# Reading a Binder Surface, One Mutation at a Time

The target is the Fur family transcriptional regulator (peroxide stress response regulator) from Thermotomaculum hydrothermale.

Target sequence: MNLKEYIMQTTLSNINVKDILKKANLKITPQRILILEVIKEKGHATIDDIYNQVKKQYPSISIATVYKNIHNLYEKGVLREINPQKDKAFYEITIYNHSHFICTSCHNIYDIEPCDNQIIQQCFKEIPGKISELELNVYGICENCAKK

Starting binder, the first "best design so far": SGRLNRLFSRLEDLLERLIREARRGRGRFKRVLRKVREARKRQDADEFVDIYFEAINVLMGLGPVSEEFERIAKQIVDTFLEIINELNQ

Predicted structure:
């Protein structure tokens, strides 16, 4: 596991989500903590996934309230949005950007290793400047779906 | 506690070693070490979390590093997080 992957995985496993909120200058609320815990557990979560879990602890909560909190977290850079079907967004906690494989049949999202820096530099050498980050969404048919 | 004091000493030693191994970012790591030494006196978990995020921001911004640098950096990450966990108890 390279240094950047090690930092991301180790931070997510050991840092309390309230520390992530504090770093983002967001008020620490039980709803935001639970939202982040759900996303952390699932890796990638839709608003429906989050709402269903949060409602178990807060039965009176509206989906509008959940959406408002997710939007605030996204605006502050705590969450990144992934939209594999262009109509339903998944959210993940942002520590370090990485790439995704998205099955167009089952719509599962798979985290993939970043490309070698040498390959990235060769593929993008015509860019007049330094590349600070690369985010790839690769679409295809996963192995399980290809067997059908 | 004795365990916490050993963790602080380990973190400072690892940071001194990382600074010696650093080809880039040495000044920023020296600032992290100064902040660790100051924060050690107060033992405030929130302060150590802030310093931790500063440290990983520097590490994440580096290009290729030596295997020895990477090995030391991973131990620094582990030790930082152990200190934060101890301070939150």
């Amino acid at each position: 596991m390279n240094l950047k992957e090690y930092i991301m995985q180790t931070t997510l496993s050991n840092i309390n989500v309230k520390d992530i909120l504090k770093k983002a200058n967001l008020k620490i609320t039980p709803q935001r903590i639970l939202i982040l815990e759900v996303i952390k557990e699932k890796g990638h979560a839709t608003i429906d996934d989050i709402y269903n879990q949060v409602k178990k602890q807060y039965p009176s909560i509206s989906i509008a309230t959940v959406y408002k909190n997710i939007h605030n977290l996204y605006e502050k850079g705590v969450l990144r949005e992934i939209n594999p079907q262009k109509d339903k967004a998944f959210y993940e906690i942002t520590i370090y950007n990485h790439s995704h494989f998205i099955c167009t049949s089952c719509h599962n999202i798979y985290d993939i290793e970043p490309c070698d820096n040498q390959i990235i530099q060769q593929c993008f050498k015509e860019i007049p400047g330094k590349i600070s980050e690369l985010e790839l969404n690769v679409y295809g048919i996963c192995e399980n779906c290809a067997k059908k | 506690s004795g365990r916490l004091n050993r963790l602080f000493s380990r973190l400072e030693d690892l940071l001194e070693r990382l600074i010696r191994e650093a080809r880039r970012g040495r000044g920023r790591f020296k600032r992290v070490l100064r902040k660790v030494r100051e924060a050690r006196k107060r033992q405030d978990a929130d302060e150590f979390v802030d310093i931790y995020f500063e440290a990983i921001n520097v590490l994440m911004g580096l290009g290729p590093v030596s295997e020895e640098f990477e090995r030391i950096a991973k131990q620094i990450v582990d030790t930082f997080l152990e200190i934060i966990n101890e301070l939150n108890q």

Every structure and every binding outcome below is computed by a model, not measured in a laboratory.

## 1. Glu70 to His, Leu81 to Glu

Q: Both positions sit on the binder's helix 4. Glu70's side chain hydrogen-bonds to the backbone of the target's Leu3 and rests on that residue. Leu81 nestles against the target's Thr10, Asn14 and Ile15. Does pairing Glu70 to His with Leu81 to Glu confer improved predicted recognition of the target?

A: No, recognition is predicted to worsen, and by a large margin. The best design so far is unchanged. The model finds no pose it trusts for this variant, so there are no new contacts to read. One plausible factor is that Glu81 puts a charge where a greasy side chain had met Ile15, but the two mutations cannot be separated.

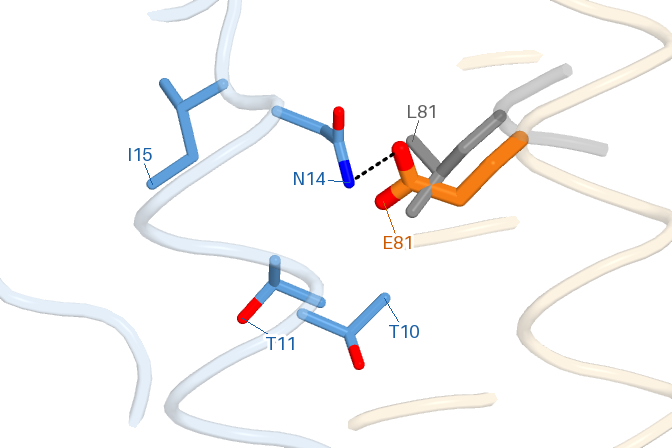
Close-up of Leu81 to Glu, with the old side chain in gray, the new one in orange and the target's Thr10, Thr11, Asn14 and Ile15 in blue. Each close-up shows one of several predicted models, with close polar atoms joined by dashes; a bond that most other predictions lack is treated as absent in the text.

## 2. Phe53 to Ala, Asp78 to Ser

Q: Phe53, on helix 3 of the binder, lies against the target's Lys23. Asp78, on helix 4, hydrogen-bonds to the target's Tyr6 and rests on its ring. Real talk: are Phe53 to Ala and Asp78 to Ser together bad news for predicted binding?

A: Yes, binding is predicted to suffer, and the best design so far stays as it was. Ala53 keeps no lasting contact, and Ser78 only grazes Tyr6. The binder's Val77 now reaches Tyr6, but Asp46 loses its salt bridge with the target's Lys22 and Val49 comes away from Asp19. Probably the smaller side chains simply cover less of the target.

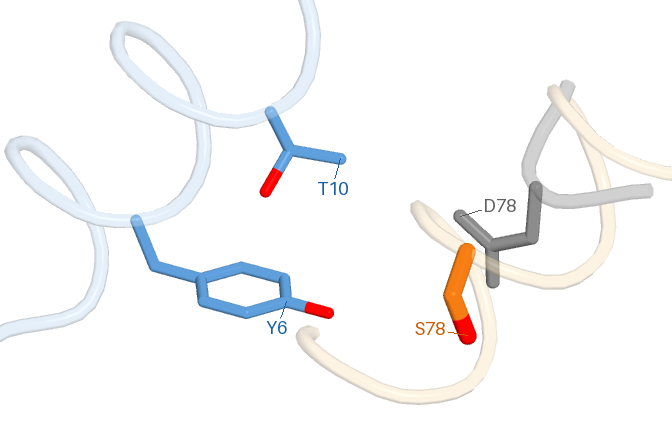
Close-up of Asp78 to Ser beside the target's Tyr6 and Thr10.

## 3. Leu62 to Tyr, Asn88 to Arg

Q: Leu62 sits in the loop between helices 3 and 4 and makes only slight contact with the target's Lys4. Asn88, near the end of helix 4, makes equally slight contact with the target's Asp19. Does the variant with Leu62 to Tyr and Asn88 to Arg outperform the best design so far in predicted binding?

A: Yes, it is predicted to outperform, so both mutations are carried forward. Arg88 forms a salt bridge with Asp19, a natural match of positive with negative. The backbone of Tyr62 hydrogen-bonds to Lys4, while the similar bond from Met60's backbone disappears. The new charge pair is a likely contributor, though the trial does not isolate it.

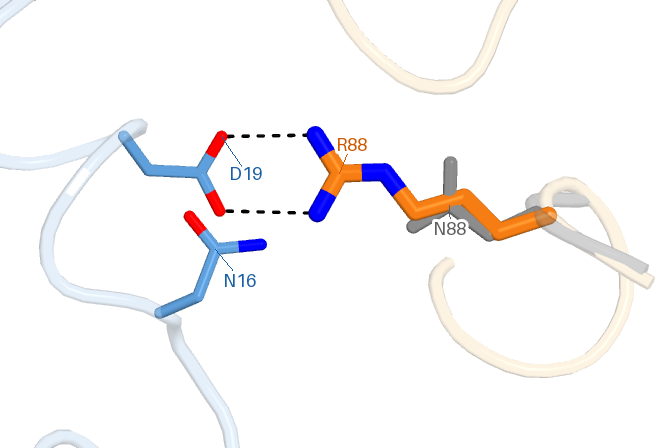
Close-up of Asn88 to Arg near the target's Asn16 and Asp19, with the old binder laid onto the new pose.

## 4. Leu59 to Phe, Arg88 to Gly

Q: Leu59, on helix 3, sits against the target's Ile7. Arg88 holds its salt bridge with the target's Asp19. Does the change of Leu59 to Phe and Arg88 to Gly confer improved predicted recognition?

A: No, recognition is predicted to worsen, and the best design so far remains in place. Phe59 reaches both Leu3 and Ile7 of the target, Met60's backbone regains its bond to Lys4, and Val77 touches Ile7. Gly88, however, touches nothing lastingly. Glycine has no side chain to pair with Asp19, which may outweigh those gains.

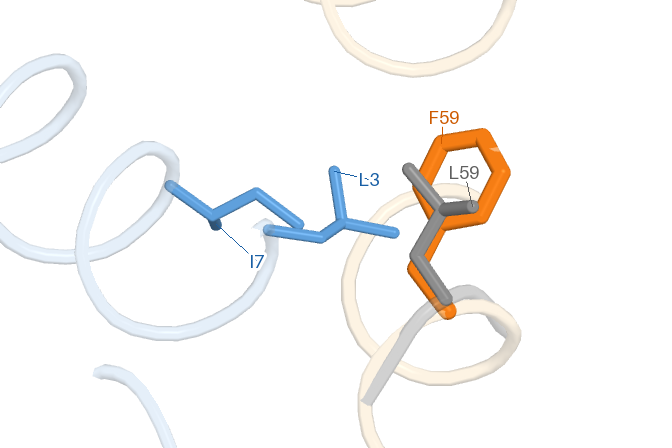
Close-up of Leu59 to Phe beside the target's Leu3 and Ile7.

## 5. Asp78 to Glu, Leu81 to Gln

Q: Asp78 hydrogen-bonds to the target's Tyr6, and Leu81 covers Thr10, Asn14 and Ile15. Glutamate keeps the charge of aspartate, and glutamine is close to leucine in size but polar. Real talk: are Asp78 to Glu and Leu81 to Gln bad news for predicted binding?

A: Yes, binding is predicted to suffer, and this variant is set aside. Glu78 merely brushes Tyr6, although Val77 now touches that ring. Gln81 gains hydrogen bonds to Asn14 and to the backbone of Thr10, yet loses Ile15. The new polar bonds seem not to repay the lost nonpolar contact and the lost bond to Tyr6.

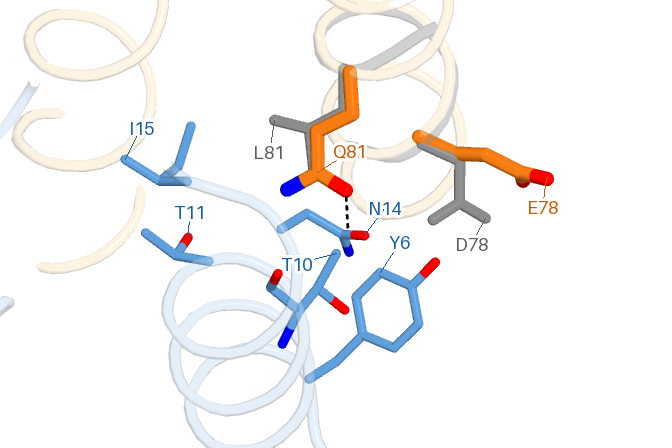
Close-up of Leu81 to Gln and Asp78 to Glu with the target's Tyr6, Thr10, Thr11, Asn14 and Ile15.

## 6. Val49 to Leu, Tyr52 to Met

Q: Both residues are on helix 3. Val49 rests on the target's Asp19, while Tyr52 hydrogen-bonds to Thr11 and lies against Thr11 and Ile15. Does the variant with Val49 to Leu and Tyr52 to Met outperform the best design so far in predicted binding?

A: No, it is predicted to underperform, and the best design so far holds. Leu49 keeps the contact with Asp19, but Met52 finds no stable partner. Elsewhere, Asp50 gains a salt bridge with the target's Lys23 and Met60's backbone bonds to Lys4, while Val77 leaves Thr10. Methionine lacks the hydroxyl that tyrosine brings to Thr11, a plausible part of the loss.

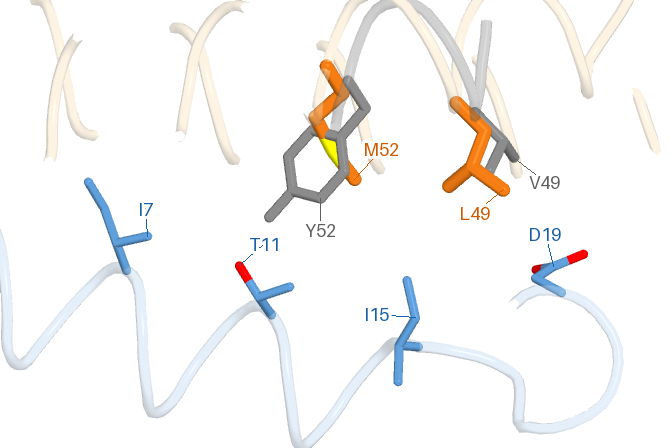
Close-up of Tyr52 to Met and Val49 to Leu near the target's Ile7, Thr11, Ile15 and Asp19.

## 7. Ile56 to Leu, Asp78 to His

Q: Ile56, on helix 3, sits against the target's Ile7, and Asp78 again holds Tyr6 by a hydrogen bond. Does combining Ile56 to Leu with Asp78 to His confer improved predicted recognition of the target?

A: No, recognition is predicted to worsen, so neither mutation is kept. Leu56 touches Ile7 and also Thr11, and Val77 picks up Tyr6 and Ile7. His78 only skims Tyr6, without the hydrogen bond. Because the nonpolar contacts hold or grow, the lost bond to Tyr6 is the likelier weak point, though the pair cannot settle it.

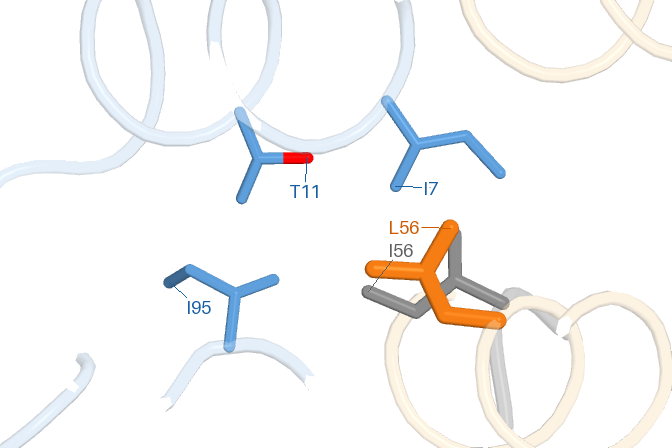
Close-up of Ile56 to Leu beside the target's Ile7, Thr11 and Ile95.

## 8. Asp46 to His, Arg88 to Met

Q: Asp46, on helix 3, forms a salt bridge with the target's Lys22 but also sits near Asp19, which carries the same negative charge. Arg88 pairs with Asp19. Real talk: are Asp46 to His and Arg88 to Met bad news for predicted binding?

A: Yes, binding is predicted to suffer badly, and the best design so far is untouched. His46 rests against Lys22 without a salt bridge, and Met88 barely reaches Asp19. Phe53 gains a contact with Thr11. Methionine has no charge to offer Asp19, which may explain part of the drop; how much belongs to His46 is unclear.

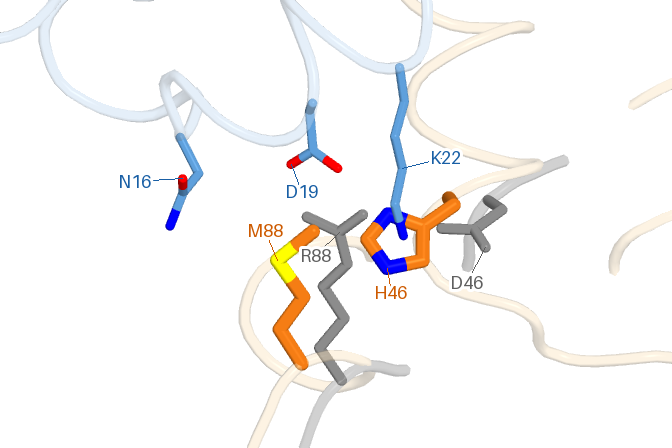
Close-up of Asp46 to His and Arg88 to Met near the target's Asn16, Asp19 and Lys22.

## 9. Val49 to Leu, Tyr52 to Leu

Q: Val49 rests on the target's Asp19. Tyr52 bonds to Thr11 and covers Thr11 and Ile15. Does a variant with leucine at both positions outperform the best design so far in predicted binding?

A: No, it is predicted to underperform, and the tyrosine and valine stay. Leu49 touches Ile15 as well as Asp19, and Ile56 reaches Thr11, but Leu52 makes no durable contact. Val77 loses Thr10, and Leu81 loses Ile15. As with methionine, leucine cannot supply tyrosine's hydrogen bond, the likeliest reason the contacts offer.

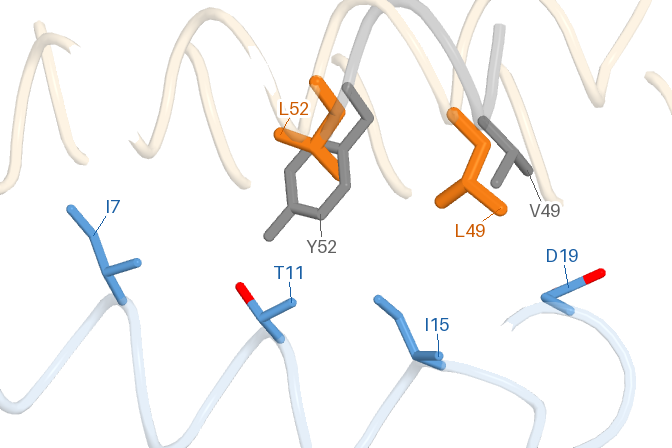
Close-up of Tyr52 to Leu and Val49 to Leu with the target's Ile7, Thr11, Ile15 and Asp19.

## 10. Asp46 to Gln, Phe53 to Asp

Q: Asp46 pairs with the target's Lys22. In the best design so far, Phe53 lies against both Ile15 and Lys23 of the target. Does switching Asp46 to Gln and Phe53 to Asp confer improved predicted recognition?

A: No, recognition is predicted to worsen by a large margin, and both mutations are dropped. Asp53 does form a salt bridge with Lys23, and Met60's backbone bonds to Lys4. But Gln46 just grazes Lys23, and Val49 loses Asp19. A small charged side chain cannot replace phenylalanine's nonpolar surface beside Ile15, which probably costs more than the new charge pair returns.

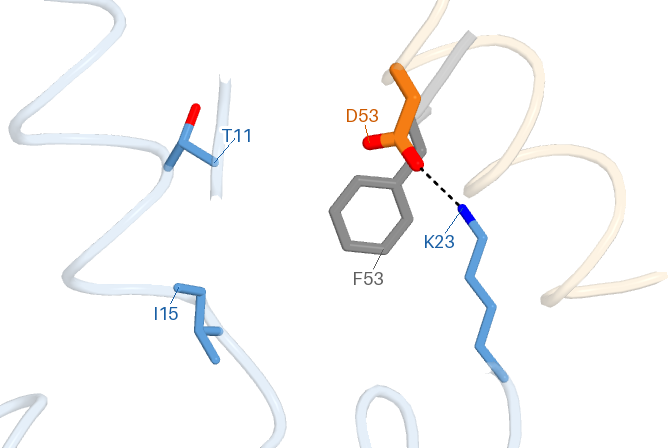
Close-up of Phe53 to Asp beside the target's Thr11, Ile15 and Lys23.

## 11. Tyr52 to Gly, Pro64 to Asn

Q: Tyr52 serves the target's Thr11 and Ile15 as before. Pro64, in the loop between helices 3 and 4, has only a faint contact with the target's Asp116. Real talk: are Tyr52 to Gly and Pro64 to Asn bad news for predicted binding?

A: Yes, binding is predicted to suffer, and the best design so far carries on. Gly52 leaves its site empty, while Asn64 touches Asp116 as faintly as proline did. The binder's Arg24 gains a salt bridge with Asp116 and a contact with Gln118, and Phe53 reaches Ile95. Val77 leaves Thr10, and Leu81 loses Thr10 and Ile15. The missing tyrosine side chain is the probable cause.

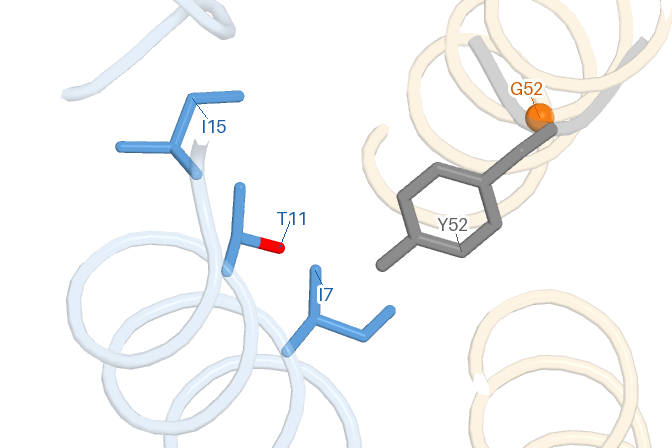
Close-up of Tyr52 to Gly near the target's Ile7, Thr11 and Ile15.

## 12. Leu59 to Ile, Arg88 to Leu

Q: Leu59 sits against the target's Ile7, and Arg88 forms the salt bridge with Asp19. Does the variant with Leu59 to Ile and Arg88 to Leu outperform the best design so far in predicted binding?

A: No, it is predicted to underperform, and neither mutation is adopted. Ile59 trades Ile7 for Leu3, and Leu88 finds no lasting contact. Phe53 gains Thr11, and Val77 gains Ile7. An uncharged leucine cannot pair with Asp19, a reasonable explanation, though the change at position 59 may also matter.

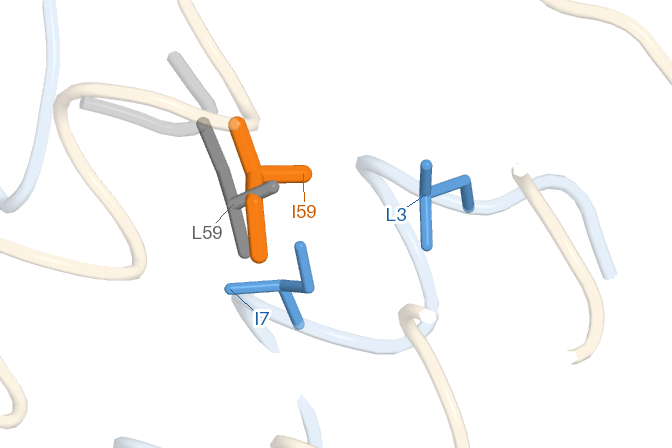
Close-up of Leu59 to Ile beside the target's Leu3 and Ile7.

## 13. Leu81 to Asn, Arg88 to Lys

Q: Leu81 covers the target's Thr10, Asn14 and Ile15. Arg88 pairs with Asp19, and lysine carries the same positive charge. Does joining Leu81 to Asn with Arg88 to Lys confer improved predicted recognition of the target?

A: No, recognition is predicted to worsen, and leucine and arginine both remain. Lys88 keeps the salt bridge with Asp19. Asn81 touches only Asn14, giving up Thr10 and Ile15. With the charge pair intact, suspicion falls on the smaller, more polar side chain at position 81, without proving it.

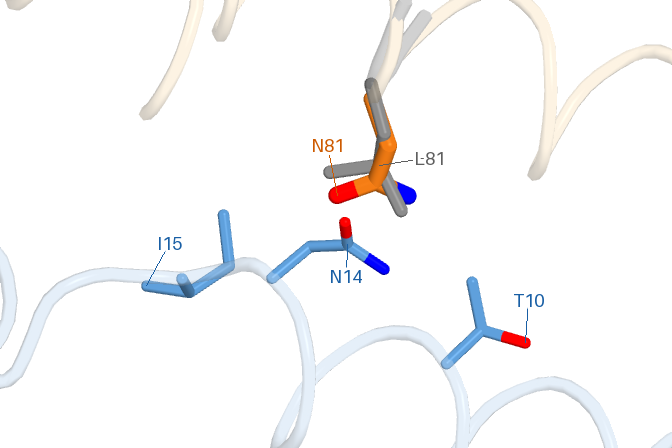
Close-up of Leu81 to Asn with the target's Thr10, Asn14 and Ile15.

## 14. Phe53 to Gln, Gly63 to His

Q: Phe53 lies against the target's Ile15 and Lys23. Gly63, in the loop between helices 3 and 4, hardly meets Asp116. Real talk: are Phe53 to Gln and Gly63 to His bad news for predicted binding?

A: Yes, binding is predicted to suffer, and the best design so far stands. Gln53 hydrogen-bonds to the backbone of the target's Ile95, and His63 bonds to Glu113. Asp50 pairs with Lys23, and Val65 touches Leu3. Yet the whole pose shifts, with Val49 leaving Asp19 and both Tyr52 and Leu81 leaving Ile15. Losing the aromatic ring at 53 may contribute, but the shift blurs any single cause.

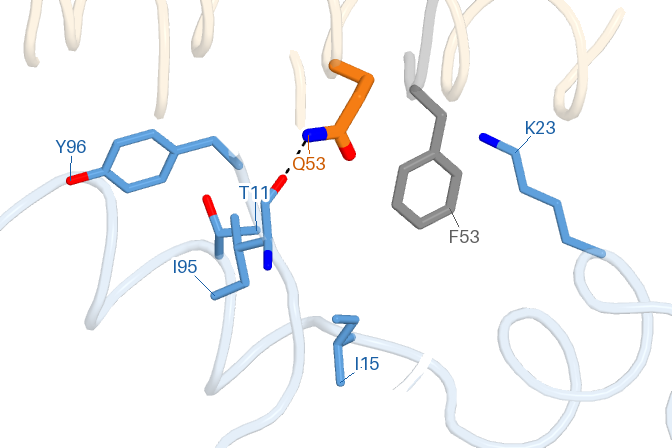
Close-up of Phe53 to Gln near the target's Thr11, Ile15, Lys23, Ile95 and Tyr96.

## 15. Glu70 to Asn, Lys74 to Trp

Q: These helix 4 residues grip the start of the target chain. Glu70's side chain bonds to the backbone of Leu3; Lys74's bonds to the backbone of Met1 and lies along Leu3 and Tyr6. Does the variant with Glu70 to Asn and Lys74 to Trp outperform the best design so far in predicted binding?

A: No, it is predicted to underperform, so glutamate and lysine stay. Asn70 scarcely meets Leu3, and Trp74 covers Tyr6 alone. Val77 swaps Thr10 for Ile7. Both side-chain hydrogen bonds to the target's backbone are gone, and the tryptophan's aromatic surface seems not to make up for them.

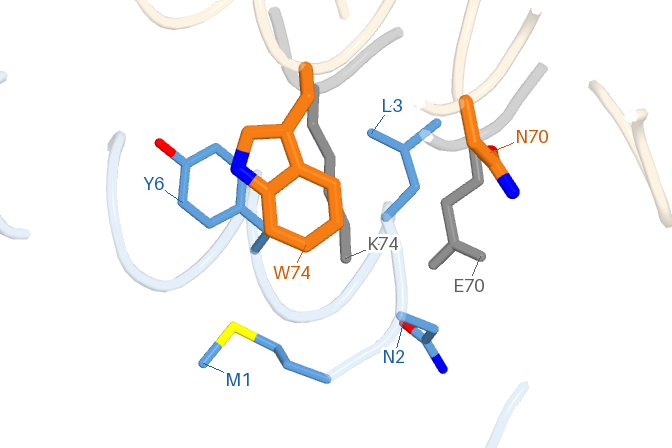
Close-up of Lys74 to Trp and Glu70 to Asn with the target's Met1, Asn2, Leu3 and Tyr6.

## 16. Asp46 to Phe, Leu81 to Phe

Q: Asp46 has its salt bridge with the target's Lys22 and its awkward negative neighbor, Asp19. Leu81 covers Thr10, Asn14 and Ile15. Does placing phenylalanine at both positions confer improved predicted recognition?

A: Yes, recognition is predicted to improve, and both mutations are carried forward. Phe46 gives up the salt bridge but spreads over Asp19, Lys22 and Lys23. Phe81 keeps Leu81's contacts and adds Thr11. Asp50 pairs with Lys23, Phe53 gains Thr11, and Met60's backbone bonds to Lys4, while Tyr52 loses Ile15. Larger nonpolar side chains probably cover more of the target here, though credit cannot be divided between them.

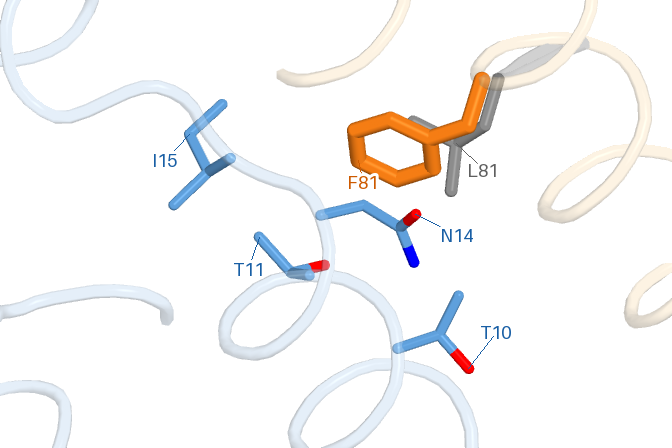
Close-up of Leu81 to Phe with the target's Thr10, Thr11, Asn14 and Ile15.

## 17. Pro64 to Ile, Phe81 to Asn

Q: In the best design so far, loop residue Pro64 has no stable contact with the target, while Phe81 covers Thr10, Thr11, Asn14 and Ile15. Real talk: are Pro64 to Ile and Phe81 to Asn bad news for predicted binding?

A: Yes, binding is predicted to suffer, and the best design so far is kept. Ile64 makes no stable contact either. Asn81 retains only Asn14. Since position 64 is idle both before and after, the loss of phenylalanine's broad nonpolar surface is the likelier cause.

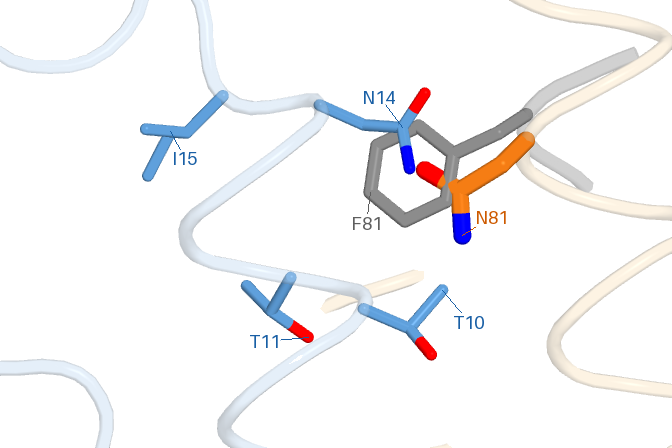
Close-up of Phe81 to Asn with the target's Thr10, Thr11, Asn14 and Ile15.

## The overall best design

The overall best is the variant from trial 16. It differs from the start by Asp46 to Phe, Leu62 to Tyr, Leu81 to Phe and Asn88 to Arg, and its predicted binding is far better than the starting design's.

Final binder: SGRLNRLFSRLEDLLERLIREARRGRGRFKRVLRKVREARKRQDAFEFVDIYFEAINVLMGYGPVSEEFERIAKQIVDTFFEIINELRQ

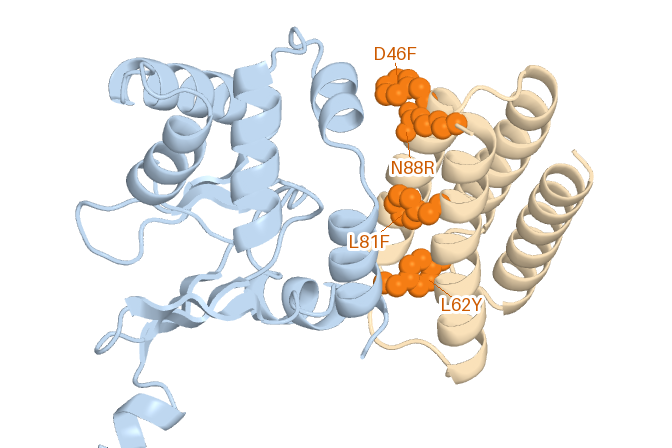
The whole final complex, with the target in pale blue, the binder in pale orange and the side chains that differ from the start as orange spheres.

## What this target wants from a binder

The predictions favor two neighboring binder helices, 3 and 4, laid against the target's first helices. Position 81 gives the most consistent lesson: it favors a large nonpolar side chain facing the target's Thr10, Thr11, Asn14 and Ile15. Phenylalanine is in the best design, while glutamate, glutamine and asparagine all appear in losing variants, even when glutamine gains hydrogen bonds.

Position 53 favors phenylalanine against Ile15 and Lys23; alanine, aspartate and glutamine all lose. Position 52 favors tyrosine, whose hydrogen bond to Thr11 is not replaced by methionine, leucine or glycine. Position 78 favors aspartate, since serine, glutamate and histidine each lose the bond to Tyr6. At position 46, phenylalanine does well over Lys22 and Lys23, whereas histidine and glutamine sit in variants that fall far behind.

Position 88 favors a positive charge facing Asp19. Lysine keeps that salt bridge, so its losing variant does not count clearly against it. Glu70 and Lys74 are best left holding the backbone of Leu3 and Met1, and nonpolar residues at 56 and 59 suit Ile7, although their swaps were never tried alone.

What to avoid, then, is shrinking or adding polarity to the nonpolar contacts, or trading an established hydrogen bond for loose surface contact. Every trial changed two positions at once, so these are leanings drawn from predictions, and only experiments can show whether any of these designs binds.